The target was AF_1993, an uncharacterized protein from Archaeoglobus fulgidus. Its binding site combined an exposed strand, the neighboring loops and a short helix near the amino terminus.

Target sequence: NYYYEANYDKELVAYDEGVFNDRVHFTSELLGPGTYRIIAGGTGIVEDIEIIDRSGNVVAKHEDTTNLLYGSSNSFVVRVNYAPPNPGEEYEATIEIYRYVEK

Starting design, a 93-residue minibinder: SRVRIVIKITADSSEEAFRLLEEIMRFALELARKLGMFVYWNIKSEDGRFEIEIWVEAEDPEVAEEFAKRLEQLAREIADQMGVKVEITIEVE

Here is the predicted structure of the unmutated complex.
């Protein structure tokens, strides 16, 4: 979102990458309240991005998106679910999570 | 108890629509804090339209519904002042 980028700075708060041939999850550390950009990348299929509260409940689930602008007034965990493009096929998976802060 | 508020914003420019969205979110965060509630949101944009989905969780469903009603009232008041069109849907879950 152009307007957000113009008015806020981004701070990278989580990053991970790997090469896989089966379904995997990337799970973030507990993130504090705020507005975040969550980018799931690579050559695999991103099945969904889940937002999990501190009790372990999935409070939001976003399918068919790899770039999510999400916010919360409470702490939460991000879980991204990946799958191979074809059974057993090797693929790359990446996750970048940025927190927006006022300039 | 969980209430979902969807606000679809249509404005003459992306900047105008985003200003309304920011005012809505500022109010939502302040109100949630005062009422002791958790609020979550997701922002989407498509060709001159913005959509914000807001969820609130409260132990008392009447408090969650009060939040949604007050947020809707504010959003409509500001949208009218700005000359921006909004469509607001409230769903109790």
């Amino acid at each position: 979102n152009y307007y957000y980028e113009a008015n806020y700075d981004k701070e990278l708060v989580a990053y991970d990458e790997g090469v896989f041939n089966d379904r995997v999850h990337f799970t973030s550390e507990l993130l504090g309240p705020g507005t975040y950009r969550i980018i799931a990348g690579g050559t695999g299929i991103v099945e969904d991005i889940e937002i999990i509260d501190r009790s372990g409940n999935v409070v939001a689930k976003h399918e068919d998106t790899t770039n999510l602008l999400y916010g919360s007034s409470n702490s939460f965990v991000v879980r991204v679910n990946y799958a191979p493009p074809n059974p057993g096929e090797e693929y790359e998976a990446t996750i970048e999570i940025y927190r927006y802060v006022e300039k | 108890s969980r209430v979902r508020i969807v606000i679809k914003i249509t404005a003459d420019s992306s900047e105008e629509a985003f200003r309304l969205l920011e005012e809505i979110m500022r109010f939502a965060l302040e109100l949630a804090r005062k009422l002791g509630m958790f609020v979550y949101w997701n922002i989407k944009s498509e060709d001159g339209r913005f959509e914000i989905e807001i969820w609130v969780e409260a132990e008392d469903p009447e408090v969650a519904e009060e939040f949604a009603k007050r947020l809707e009232q504010l959003a409509r008041e500001i949208a009218d002042q700005m000359g921006v069109k909004v469509e607001i849907t409230i769903e109790v879950e």

The binder's second strand paired with the target backbone, Val39, Trp41 and Ile43 hydrogen bonding to the target's Ser73, Gly71 and Leu69, respectively. The binder's first helix lay against the target's Tyr3 and Tyr4. Every structure and effect on binding described here came from computation, not experiment.

## Mutant 1: F18M

F18M, in the binder's first helix, was computed to be unfavorable relative to the start. Phe18 had rested against the target's Asn1, Tyr3 and Tyr4, whereas the mutant could not be placed reliably. A flexible methionine may be a poor substitute for a ring beside these tyrosines. The start remained the working design.

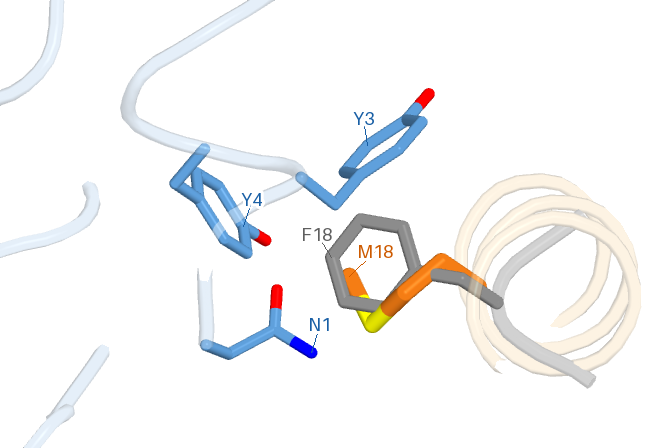
F18M near the target's Asn1, Tyr3 and Tyr4, with the old side chain in gray, the new one in orange and target residues in blue. Here and below, any dashes link polar atoms that lie close in one sampled model; the description keeps to bonds found in a majority of the models.

## Mutant 2: S45M

On the binder's second strand, S45M was computed to be strongly favorable. Ser45 had made no lasting contact, but Met45 reached the target's Asn1 and Tyr4, probably filling space that serine left empty. Binder Ser14 also met the target's Tyr3, and the Val39 backbone gained a hydrogen bond to the target's Ser72. The substitution was carried forward.

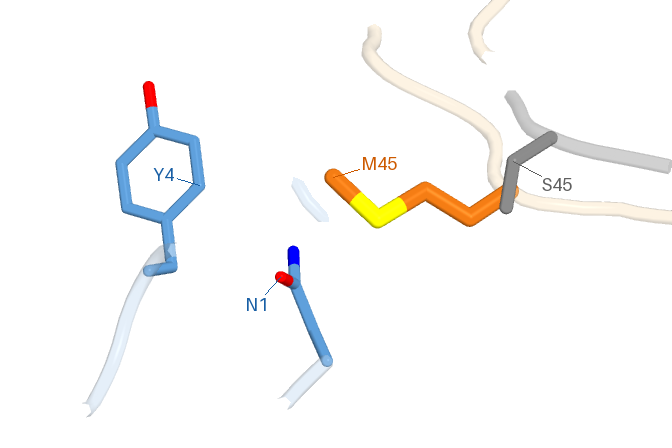
S45M beside the target's Asn1 and Tyr4.

## Mutant 3: N42Q

The computed effect of N42Q was essentially neutral. On the pairing strand, Asn42 had touched the target's His62 and Tyr70 and hydrogen bonded to its Leu69 backbone; Gln42 lay against Leu68 instead. The Val39 bond to the target's Ser72 was lost, while the binder's first helix gained packing with the target's Tyr3, Tyr4 and Tyr8. Gains and losses may have canceled, and Asn42 stayed.

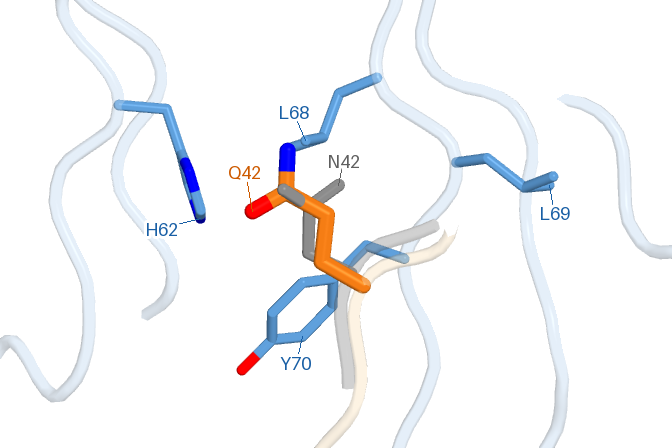
N42Q with the target's His62, Leu68, Leu69 and Tyr70.

## Mutant 4: E22L

E22L was computed to be strongly unfavorable and was not kept. From the first helix, Glu22 had hydrogen bonded to the target's Tyr8; with leucine, no dependable complex emerged. A leucine side chain cannot accept a bond from a tyrosine hydroxyl, which suggests that this polar contact helped seat the helix.

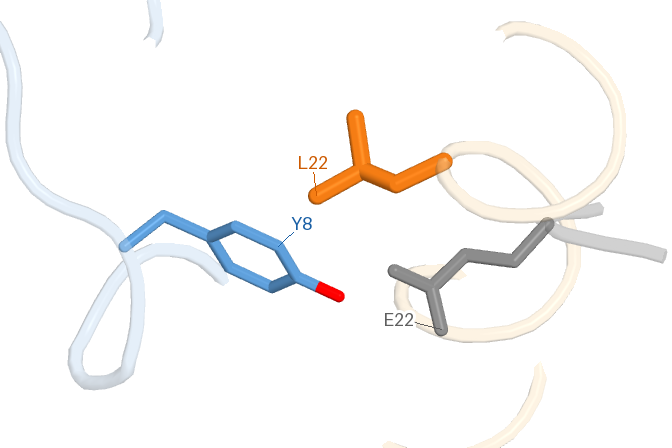
E22L opposite the target's Tyr8.

## Mutant 5: N42W

Against the working design, N42W was computed to be unfavorable. Trp42 kept the target's His62 and Tyr70 as partners and added Ala60, but gave up the bond to the Leu69 backbone. Binder Arg2 lost its bond to the target's Val59, and the first helix exchanged several contacts. The bulky ring may have disturbed the wider fit, and the substitution was dropped.

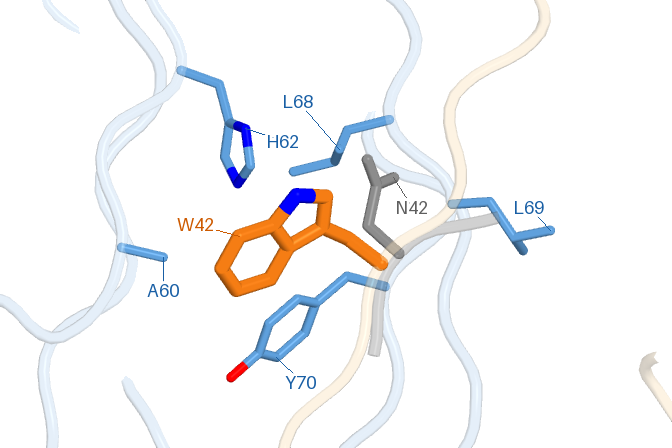
N42W among the target's Ala60, His62, Leu69 and Tyr70.

## Mutant 6: W41L

W41L, midway along the pairing strand, had a strongly unfavorable computed effect. Besides its backbone pairing, Trp41 had covered the target's Gly71 and Ser72 and hydrogen bonded to Thr35. The mutant's position on the target was uncertain. Glycine leaves a strand's face open to a flat ring, and leucine presumably replaced neither that cover nor the polar contact. Trp41 was retained.

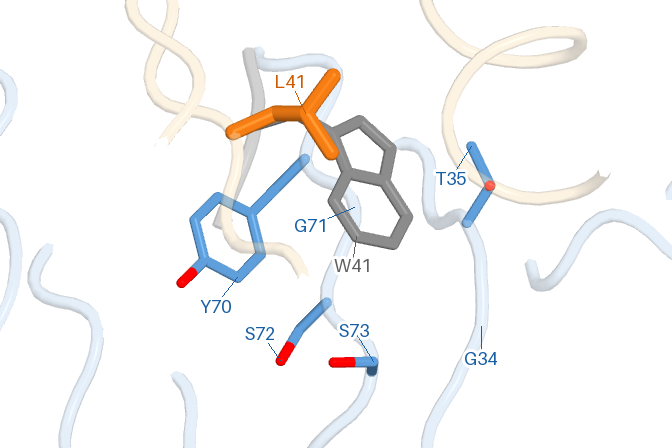
W41L near the target's Thr35, Gly71 and Ser72.

## Mutant 7: N42R

N42R was computed to be strongly favorable. In place of asparagine's bond to the target's Leu69 backbone, Arg42 formed a salt bridge with Asp64 and a hydrogen bond to His62, while lying along Leu68 and Tyr70. Arginine's long stem and charged tip seemed to suit this mixed surface, offering a charge that glutamine and tryptophan lacked. N42R joined S45M in the working design.

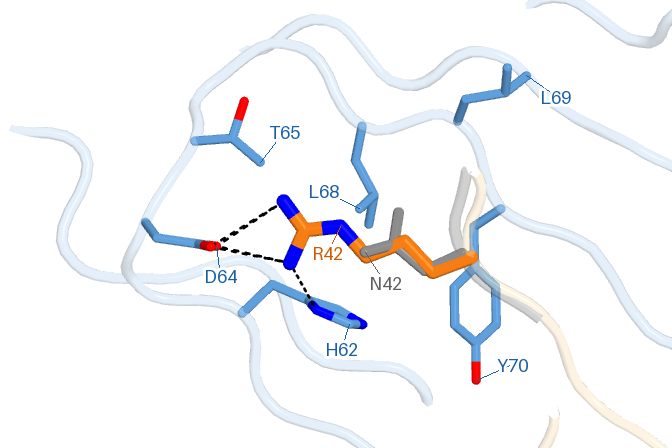
N42R with the target's His62, Asp64, Leu68 and Tyr70.

## Mutant 8: V39I+W41Q+K44Y

Together, V39I+W41Q+K44Y were computed to be highly unfavorable. Previously, the Val39 backbone had bonded to the target's Ser72 and Ser73, Trp41 had engaged its Thr35, Gly71 and Ser72, and Lys44 had formed a salt bridge with its Asp64. The mutant yielded no trustworthy arrangement. Losing the ring or the charge could have mattered, but the effects could not be separated, and none of the substitutions was kept.

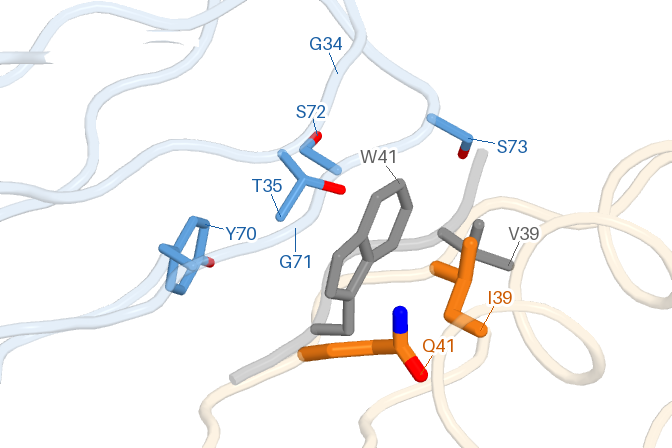
V39I and W41Q facing the target's Thr35, Gly71, Ser72 and Ser73.

## Mutant 9: S14D+V39L+W41L

The combination S14D+V39L+W41L was computed to be strongly unfavorable, leaving the working design unchanged. The binder shifted, and Asp14 lacked serine's contact with the target's Tyr3. Leu39 still bonded to the target's Ser73 but not Ser72, while Leu41 held the target's Gly71 but lost Thr35 and Ser72. Other contacts came and went, mostly along the first helix. W41L had been damaging alone and probably contributed, though each substitution's share was unresolved.

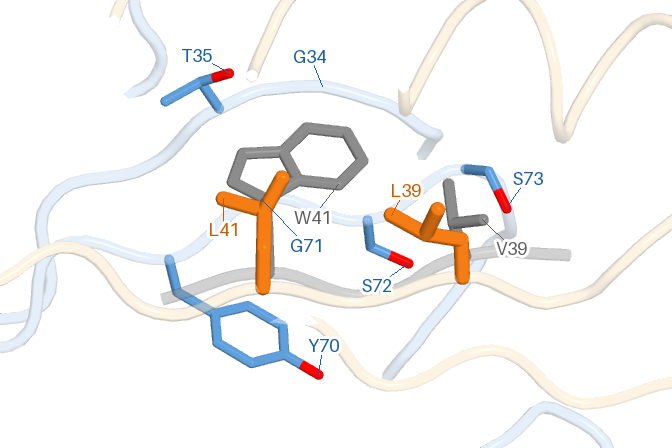
V39L and W41L alongside the target's Thr35, Gly71, Ser72 and Ser73.

## Mutant 10: W41N

For W41N, the computed outcome was highly unfavorable. Tryptophan had contacted the target's Thr35, Gly71 and Ser72, but the asparagine mutant could not be modelled on the target with confidence. Although able to hydrogen bond, asparagine was probably too small to span this patch. Trp41 stayed.

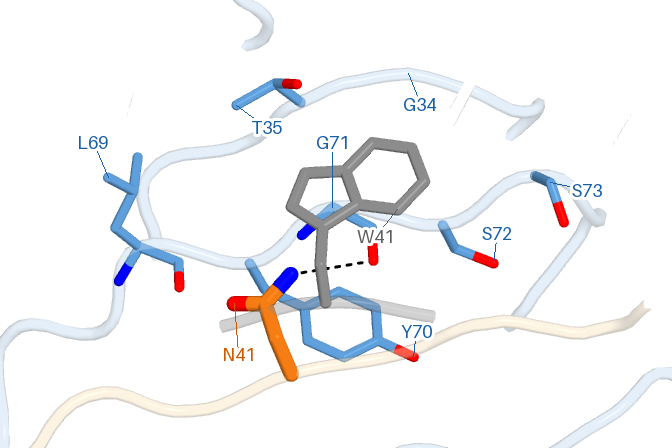
W41N by the target's Thr35, Gly71 and Ser72.

## Mutant 11: W41Y

W41Y was computed to be favorable. Tyr41 preserved tryptophan's contacts with the target's Thr35, Gly71 and Ser72, adding packing against Thr35 and a hydrogen bond to the Gly34 backbone. Binder Tyr40 also gained a bond to the target's Asn74. Tyrosine apparently kept the flat cover while placing its polar group better. The working design took up W41Y.

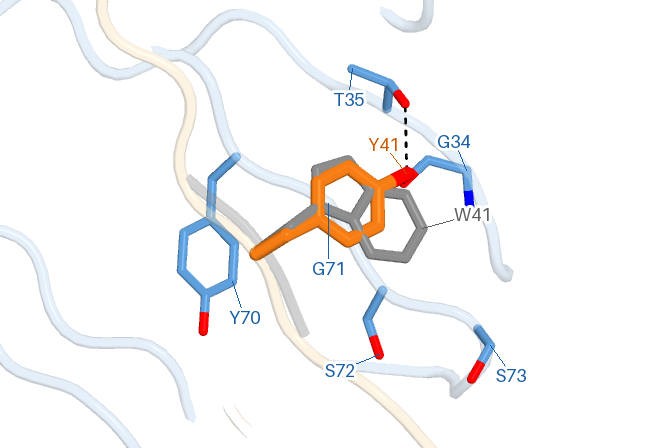
W41Y with the target's Gly34, Thr35, Gly71 and Ser72.

## Mutant 12: F18W

In the first helix, F18W was computed to be unfavorable. Phe18 had touched the target's Tyr3, Tyr4 and Asn7, whereas Trp18 kept only the tyrosines. Binder Glu15 replaced Ser14 against the target's Tyr3, and Glu22 and Tyr40 lost their bonds to the target's Tyr8 and Asn74. The larger ring may have nudged the helix out of place. Phe18 was retained.

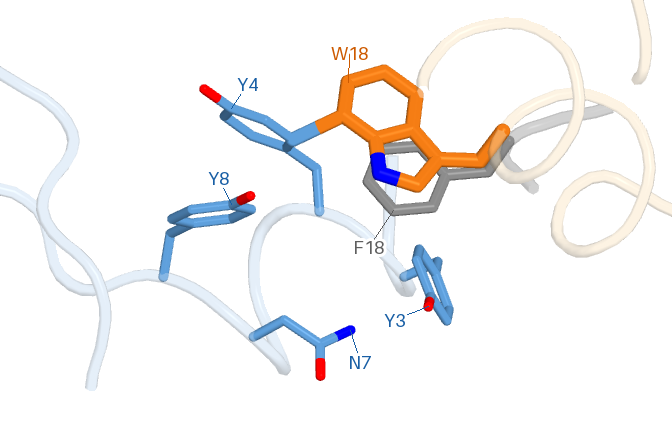
F18W among the target's Tyr3, Tyr4, Asn7 and Tyr8.

## Mutant 13: Y41H

Y41H had a strongly unfavorable computed effect and was discarded. Tyr41 had bonded to the target's Gly34 and Thr35 while covering Gly71 and Ser72; histidine left the binding geometry unresolved. Its smaller ring likely lacked the reach of tyrosine or tryptophan, despite being both aromatic and polar.

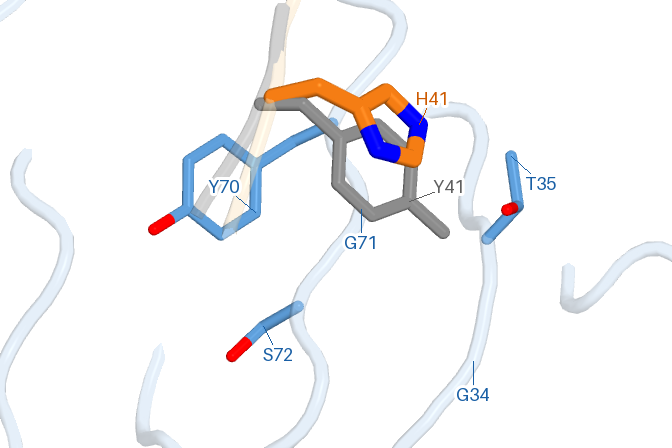
Y41H near the target's Gly34, Thr35, Gly71 and Ser72.

## Mutant 14: Y40L

On the pairing strand, Y40L was computed to be unfavorable. Leu40 kept tyrosine's packing with the target's Val59 and Tyr70, but lost the Ser72 contact and the hydrogen bond to Asn74. Losses elsewhere included the salt bridge from Lys44 to the target's Asp64. Leucine seemed to fill only the nonpolar part of tyrosine's role, and Tyr40 stayed.

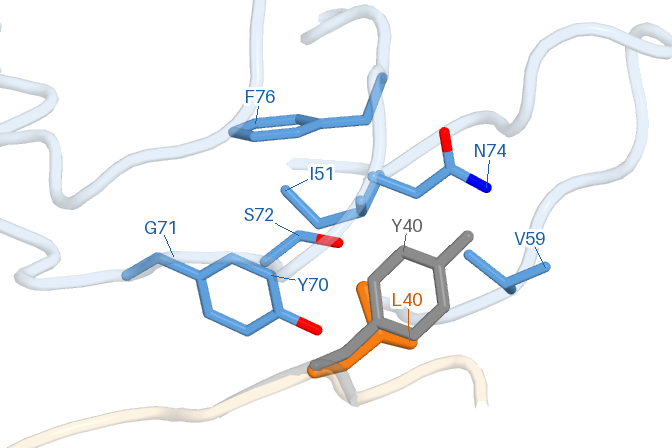
Y40L with the target's Val59, Tyr70, Ser72 and Asn74.

## The final design and the target's preferences

The best design carried W41Y+N42R+S45M. It was computed to be far more favorable than the start, with a confidently predicted interface.

Final sequence: SRVRIVIKITADSSEEAFRLLEEIMRFALELARKLGMFVYYRIKMEDGRFEIEIWVEAEDPEVAEEFAKRLEQLAREIADQMGVKVEITIEVE

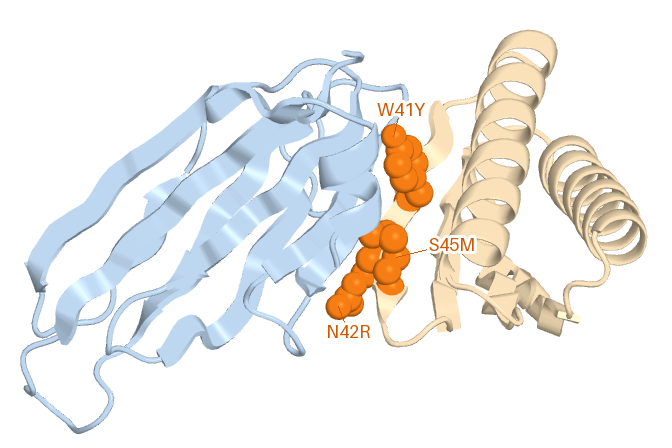
The final complex, with the target in pale blue, the binder in pale orange and side chains that differ from the start as orange spheres.

The predictions favored a binder strand paired through the backbone at positions 39, 41 and 43, with side chains reaching across the target to either side. Position 41 did best with a large aromatic side chain able to hydrogen bond, tyrosine ahead of tryptophan. Arginine suited position 42, near the target's His62 and Asp64; methionine suited position 45, against its Asn1 and Tyr4; and tyrosine suited position 40, combining packing with a bond to its Asn74. On the binder's helix, the models preferred Phe18 against the target's tyrosines and Glu22 as a partner for its Tyr8.

The predictions weighed most heavily against smaller side chains at position 41 and leucine at 22. They also disfavored tryptophan at 18 or 42, and trading the rings at 18 and 40 for methionine and leucine, respectively.